Interviewer: How does a small protein grip a surface where arginines and lysines crowd around exposed hydrophobic side chains? That is the problem posed by this site on YjbR from Rhodococcus, and the candidate is an 85-residue helical minibinder.

Target: MALLEDVRPLGTELERSYEVYVRGRLKFRVQQIVYVAFSLDETVMGFAFPREERAALVAGEPHKFQMPPAADMRFNWVHADLAALHPAEARELIVDAWRMVVPLKVSRAYDLANPDGPG

Starting binder: MENFDNYVYLAEQWAEINDDAIYLSLDEAVEAFVEFFSGNLPRDGDDPDTQIALALVESIASGEAYEEFREILASALEEVRKELA

The two are predicted to dock like this:
């Protein structure tokens, strides 16, 4: 069962990543790209994920993942219920989302420094 | 052009993420740029900072800013080319 506190350190620890609050909701950004966002009650994590693969992800584990709201369907985005995720699983999802929005050299530097992943 | 610095900021960000775009024609690179940001801005649509960036990308895709942006992207890709040399 993951909570925001299990994943939040990544929002500032990943290279080029920073936190913002927008209307009370916590988001992780690289420059102007939001790659993770939390619901106001912090139970749902939205995260960058290829939209072409999203339906399979949701269909495979519908207790963990949900399609995003209609307004976000056009984007590379999907939702997860944090309580349905193991903390290590949630952290891996965040790192993968971040990989989509940073240069490959930055992503590879992370892998070298973290051979066992985010933990 | 209006919002020149913002277009430069987006072009430089994209060119760093997609440094293999130096091998594309410039028109192919603009198409790839638009595809990337159209799929990544705005996500979680209540973020006003990302709405400005989306409007700039839409202005390129519509053709309104296309030719001026082509030159901006060409400059950003040239800087990446120099860094890789």
């Amino acid at each position: 069962m993951a909570l925001l506190e299990d994943v939040r350190p990544l929002g500032t620890e990943l290279e080029r990543s920073y936190e913002v609050y927008v209307r009370g909701r916590l988001k992780f950004r690289v420059q102007q790209i939001v790659y993770v966002a939390f619901s106001l009650d912090e139970t749902v994590m939205g995260f960058a994920f290829p939209r072409e693969e999203r339906a399979a992800l949701v269909a495979g584990e519908p207790h963990k993942f949900q399609m995003p709201p209609a307004a976000d369907m056009r984007f590379n985005w999907v939702h997860a219920d944090l309580a349905a995720l193991h903390p290590a699983e949630a952290r891996e999802l965040i790192v993968d989302a971040w990989r989509m929005v940073v240069p490959l050299k930055v992503s590879r530097a992370y892998d070298l420094a973290n051979p066992d992943g985010p933990g | 052009m209006e919002n020149f610095d913002n277009y430069v900021y987006l072009a430089e960000q994209w060119a760093e993420i997609n440094d293999d775009a130096i091998y594309l024609s410039l028109d192919e690179a603009v198409e790839a740029f638009v595809e990337f940001f159209s799929g990544n801005l705005p996500r979680d649509g209540d973020d006003p900072d990302t709405q400005i960036a989306l409007a700039l990308v839409e202005s390129i895709a519509s053709g309104e800013a296309y030719e001026e942006f082509r030159e901006i992207l060409a400059s950003a890709l040239e800087e990446v080319r120099k860094e890789l040399a």

Designer: It has to accommodate the charges while covering the greasy patches. Every structure and effect here is computed, with no laboratory measurement behind it. Each mutant is compared with the template, the best design so far.

Interviewer: What does P42T do, in the binder's loop after helix 3?

Designer: The complex is predicted to be about as stable as before, so the template stays. Proline rests against the target's F75. Threonine keeps that contact, reaches V34 and W77, and hydrogen-bonds to D72, yet these additions bring no net gain.

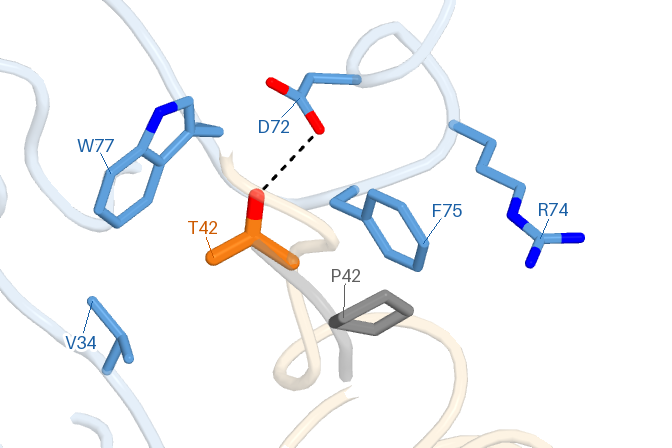
P42T is shown with the old side chain in gray, the new one in orange, and target residues, including D72, F75 and W77, in blue. Each close-up shows one of several predicted models, with close polar atoms joined by dashes; only those that persist from model to model count as bonds in the text.

Interviewer: And F37W, in helix 3?

Designer: It is predicted to destabilize the complex severely. Phenylalanine lies against the target's I33, whereas the tryptophan mutant cannot be placed reliably. The larger ring may not fit that space.

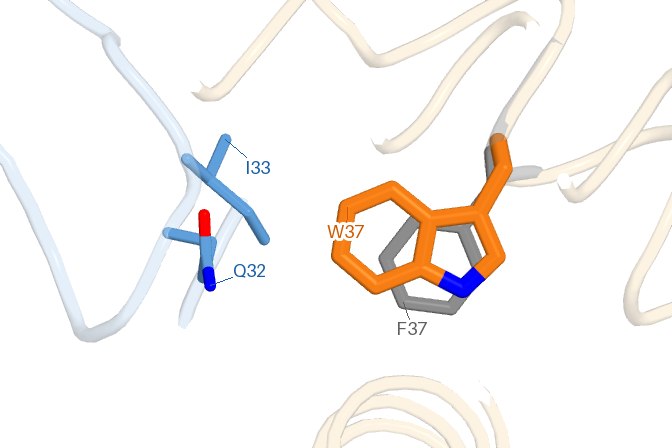
F37W is shown near target residues Q32 and I33.

Interviewer: What about D46T, in the loop?

Designer: A large destabilization is predicted. The aspartate forms salt bridges with the target's R25 and K27, and its backbone hydrogen-bonds to R23. With threonine, the binding arrangement becomes uncertain, probably because a neutral side chain cannot pair with those positive charges.

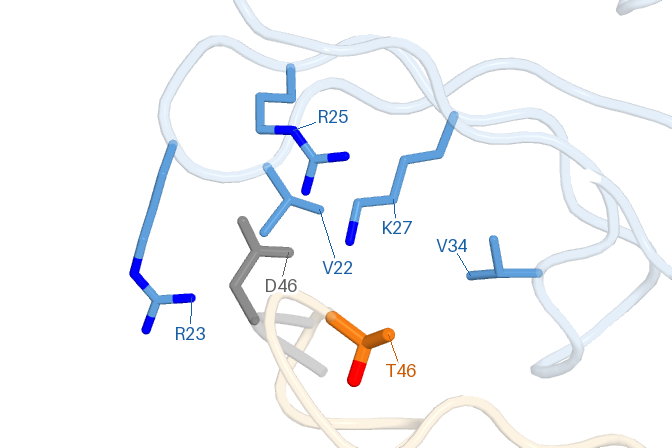
D46T, laid onto the earlier design's pose, is shown with target residues R23, R25 and K27.

Interviewer: How does Q13L fare, in helix 1?

Designer: It is predicted to destabilize the complex. Glutamine nestles against the target's Q31 and I33, and with leucine no dependable arrangement emerges. Leucine could suit I33, but it lacks the amide that may matter beside polar Q31.

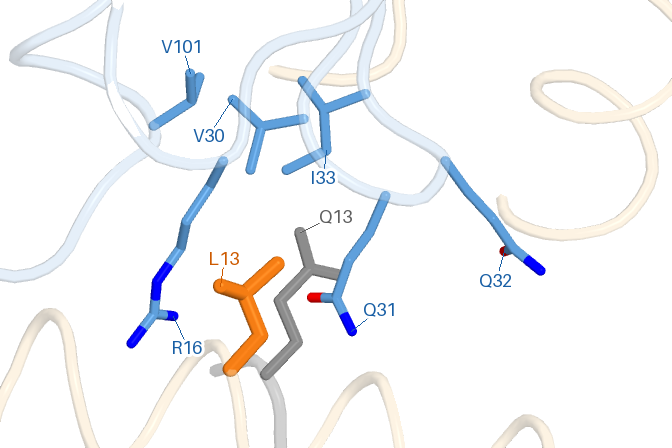
Q13L is shown with target residues Q31, Q32 and I33.

Interviewer: Suppose N6L in helix 1 comes with D49E and T50P in helix 4?

Designer: Together they are predicted to destabilize the complex, leaving its geometry in doubt. In the template, N6 has no lasting target contact, D49 pairs with the target's R29, and T50 grazes Q32 and V34. A longer acid or a proline might disturb this end of helix 4, but their effects cannot be separated.

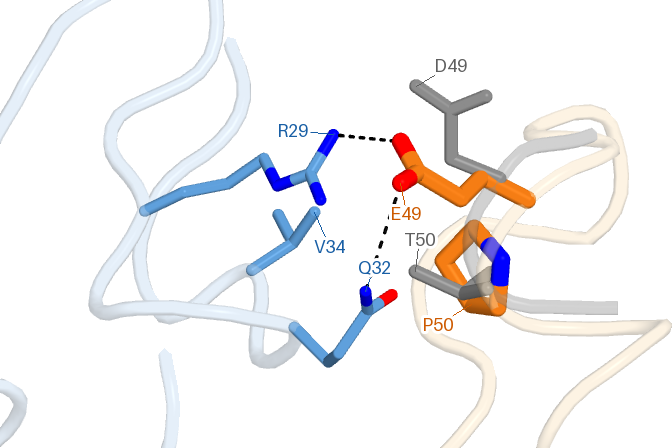
D49E and T50P are shown with target residues R29, Q32 and V34.

Interviewer: What happens with F36L, D47W and D49W?

Designer: That mutant is predicted to be much less stable as a complex, with no trustworthy placement. The binder's F36 normally touches the target's I33, while D47 and D49 both form salt bridges with R29. Trading those acids for bulky rings is a plausible cause, though the smaller residue at 36 may contribute.

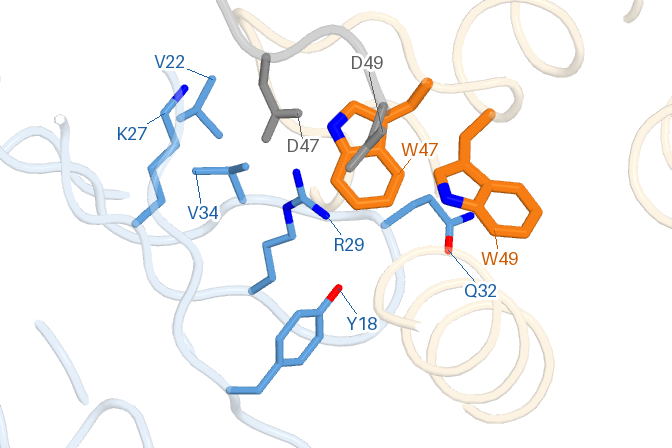
D47W and D49W, laid onto the earlier design's pose, are shown with target residues V22, K27 and R29.

Interviewer: And L41I, in the loop?

Designer: The prediction is a sharply destabilized complex. Leucine only brushes the target's Q32, I33 and F75, so contacts do little to explain why the isoleucine mutant finds no clear position. Branching nearer the backbone may distort the loop.

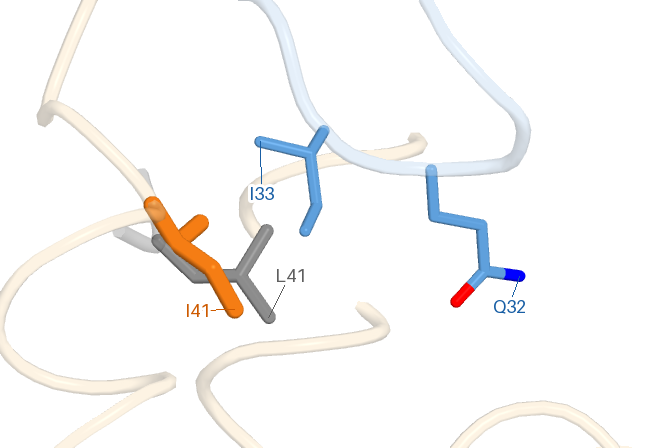
L41I is shown beside target residues Q32 and I33.

Interviewer: What does G39N do, in helix 3?

Designer: Predicted stability is essentially unchanged, and the mutation is not kept. Both residues make a backbone-to-backbone hydrogen bond with the target's N76, which may explain the tolerance. Asparagine adds a bond to the target's R51, while the binder's R43 loses contact with F75.

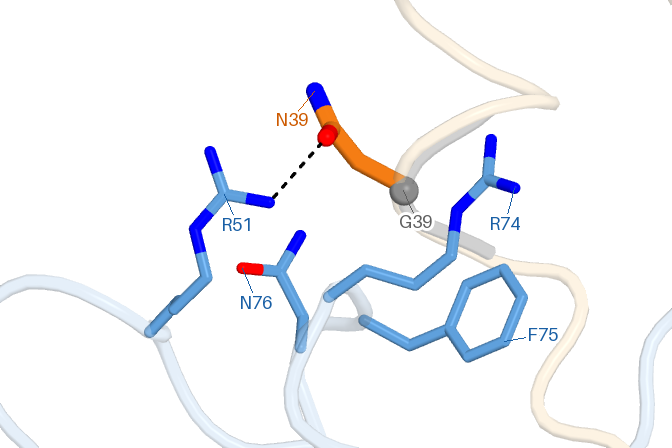
G39N is shown with target residues R51, F75 and N76.

Interviewer: How about Q13L, E16A and F36L together?

Designer: They are predicted to destabilize the complex heavily, more than Q13L alone, and the placement is unreliable. Beyond the change at 13, the binder loses the E16 salt bridge to the target's R16 and the aromatic ring beside I33. Either or both could account for the extra cost.

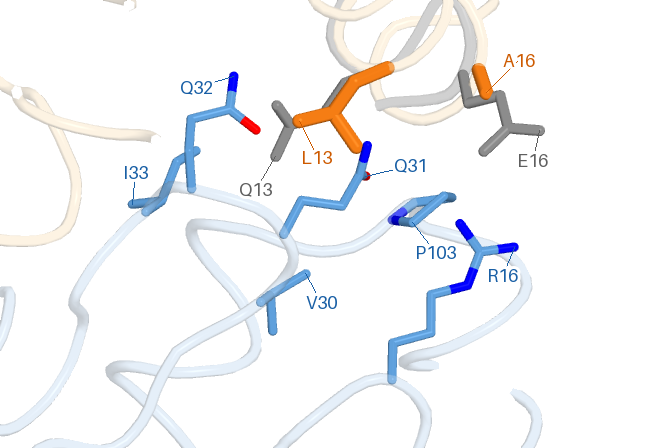
Q13L and E16A, laid onto the earlier design's pose, are shown with target residues R16, Q31 and I33.

Interviewer: What about Q13E by itself?

Designer: Strong destabilization is predicted, again without a settled arrangement. Glutamate has nearly glutamine's shape, but it brings a charge beside the target's Q31 and I33 and cannot donate a side-chain hydrogen bond. Taken with leucine, this suggests the position prefers something polar and neutral.

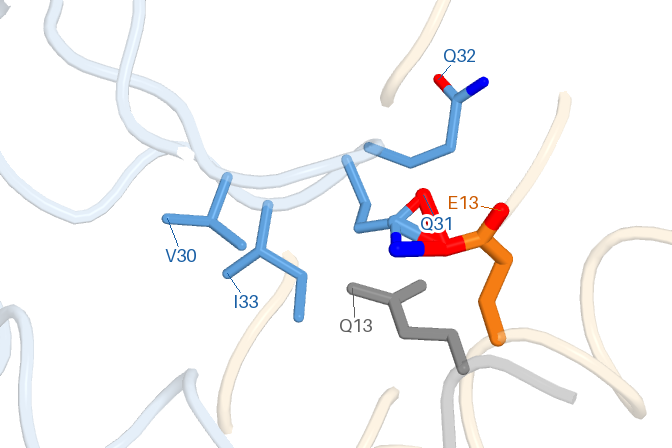
Q13E is shown with target residues V30, Q31, Q32 and I33.

Interviewer: And Y9D, also in helix 1?

Designer: It is predicted to stabilize the complex, and this mutant becomes the template. Tyrosine leans on the target's Q31 and Q32, while aspartate makes no persistent contact. Elsewhere, the binder's E16 gains a salt bridge to the target's K105. Removing the ring may let the helix settle differently, or the extra negative charge may suit this basic surface.

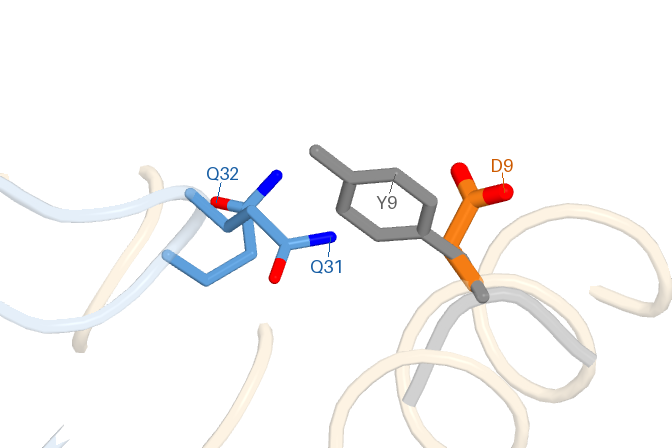
Y9D is shown near target residues Q31 and Q32.

Interviewer: What does L41F do in that background?

Designer: The complex is predicted to lose a great deal of stability. Like leucine, phenylalanine only skims the target's Q32, I33 and F75, and the binder's L10 loses its contact with Q32. That seems little for so large an effect. Considering isoleucine too, leucine's particular shape may support the loop.

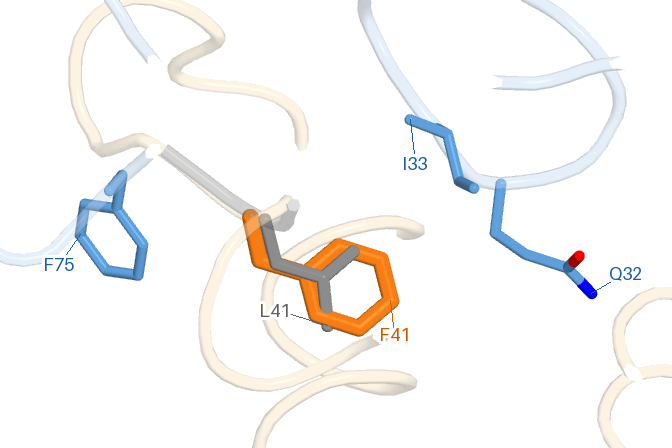
L41F is shown with target residues Q32, I33 and F75.

Interviewer: Suppose helix 1 takes E16R and I17K, and the loop takes G45D?

Designer: The combination is predicted to destabilize the complex greatly, and its geometry becomes unclear. The binder's E16 pairs with the target's R16 and K105, so arginine there probably meets repulsion. I17 covers the target's V101, V102 and P103, an unpromising place for lysine. G45 has no regular contact, but could matter for loop shape. No single mutation can be blamed.

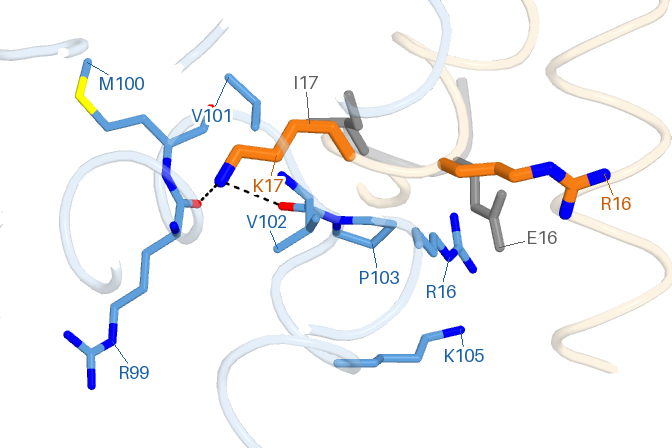
I17K and E16R are shown with target residues R16, V101, V102, P103 and K105.

Interviewer: How does P42H turn out?

Designer: It is predicted to stabilize the complex and joins Y9D in the template. Proline touches the target's F75 and W77. Histidine keeps those contacts while lying against D72 and hydrogen-bonding to it, and the binder's Q13 gains a bond to Q32. Threonine also bonds to D72, in the earlier template, without benefit, so the advantage may come from combining a polar group with a flat ring beside the aromatics.

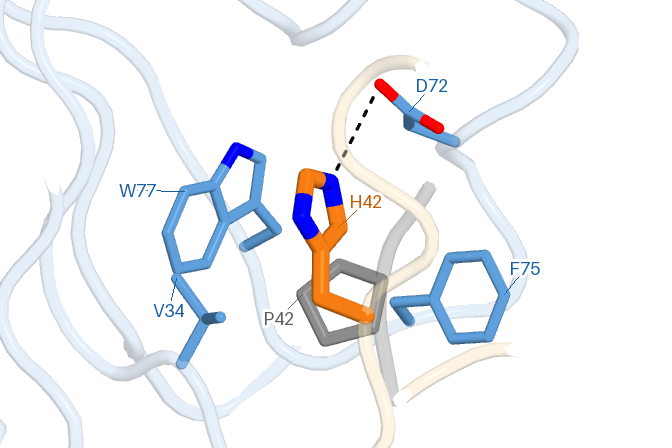
P42H is shown with target residues D72, F75 and W77.

Interviewer: What about E83A, in helix 5?

Designer: No real change in stability is predicted, so the template stands. Neither glutamate nor alanine engages the target here, and small shifts in the loop's contacts have no net effect.

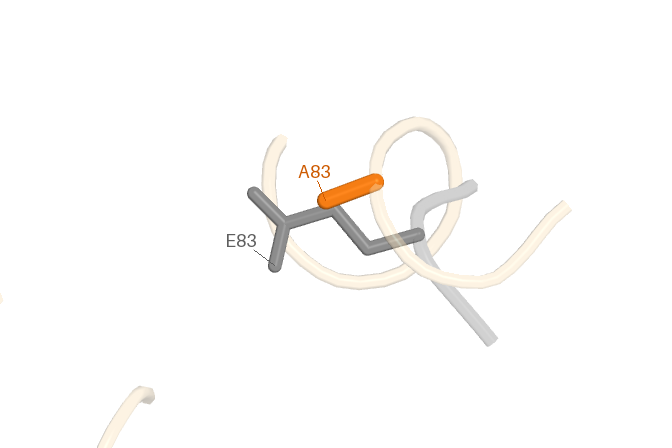
E83A is shown with no target residue close enough to be drawn.

Interviewer: And N40D, in helix 3?

Designer: Here the complex is predicted to be far less stable. Both side chains hydrogen-bond to the target's N76, but helix 1 rearranges its contacts. The binder's Q13 trades its bond to Q32 for one to the V30 backbone, and E16 loses K105. A charge may be unwelcome at 40, though the local contacts do not show why.

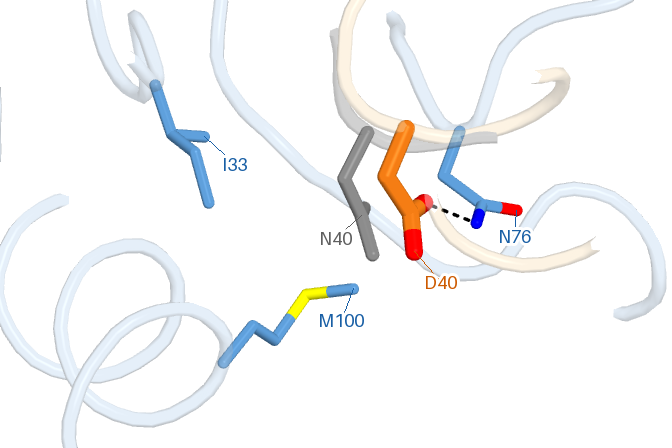
N40D is shown with target residues I33, N76 and M100.

Interviewer: What comes of R43S in the loop, with T50A and E58D in helix 4?

Designer: Predicted stability stays about level, and none is carried forward. The binder's residue 43 exchanges contact with the target's F75 for a backbone hydrogen bond to K27. Alanine at 50 gives up a bond to the Q32 backbone, and the shorter acid at 58 no longer reaches R74. Gains and losses may cancel.

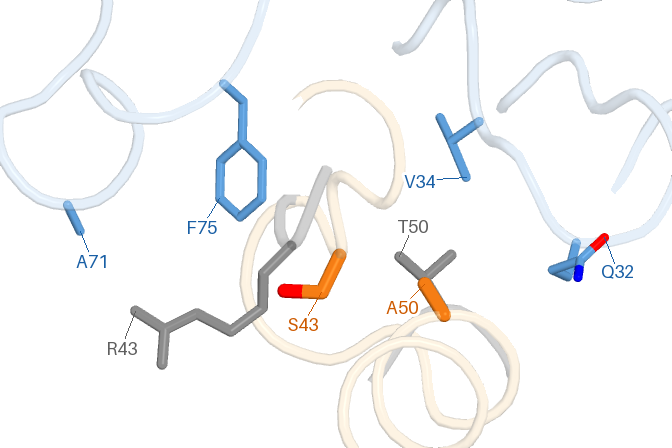
R43S and T50A are shown with target residues Q32, V34 and F75.

Interviewer: And R43S with I60V in helix 4 and E71P in helix 5?

Designer: This set is predicted to stabilize the complex, and it becomes the template. Serine again replaces the contact with the target's F75 by a backbone bond to K27, and the binder's D46 switches its salt bridging from R23 to R25 and K27. Binder positions 60 and 71 make no sustained target contact before or after. Removing an arginine near a basic patch could help, but R43S never appears alone, so the credit belongs to the group.

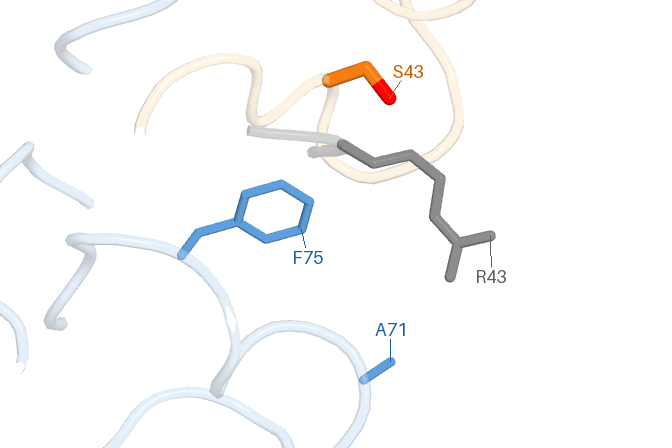
R43S is shown near target residues A71 and F75.

Interviewer: Which design comes out best overall?

Designer: The one carrying Y9D, P42H, R43S, I60V and E71P. Its complex is predicted to be far more stable than the starting one, with a confidently modelled interface.

Final binder: MENFDNYVDLAEQWAEINDDAIYLSLDEAVEAFVEFFSGNLHSDGDDPDTQIALALVESVASGEAYEEFRPILASALEEVRKELA

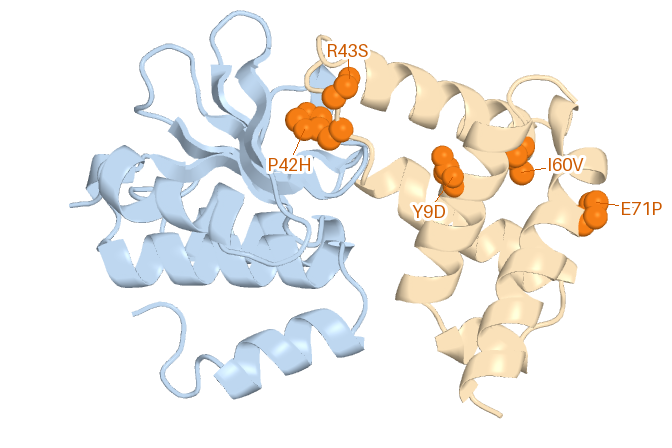
The whole final complex is shown with the target in pale blue, the binder in pale orange, and side chains that differ from the start as orange spheres.

Interviewer: So what does this target want from a binder?

Designer: The predictions favor acids facing its basic residues: binder D44 and D46 at the target's R25 and K27, D47 and D49 at R29, and E16 at R16 and K105. Among these, only D46 is probed alone. They also favor hydrophobic cover, with binder F36 and F37 against the target's I33, and I17 over V101 to P103. Histidine at 42 suits the meeting point of the target's D72, F75 and W77, and aspartate is preferred to tyrosine at 9.

Binder positions 13 and 40 do best with neutral amides, facing the target's Q31 and Q32 and its N76 respectively, and 41 does best with leucine. The predictions argue against acids at 13 or 40, a larger ring at 37, isoleucine or phenylalanine at 41, and stripping negative charge from the loop.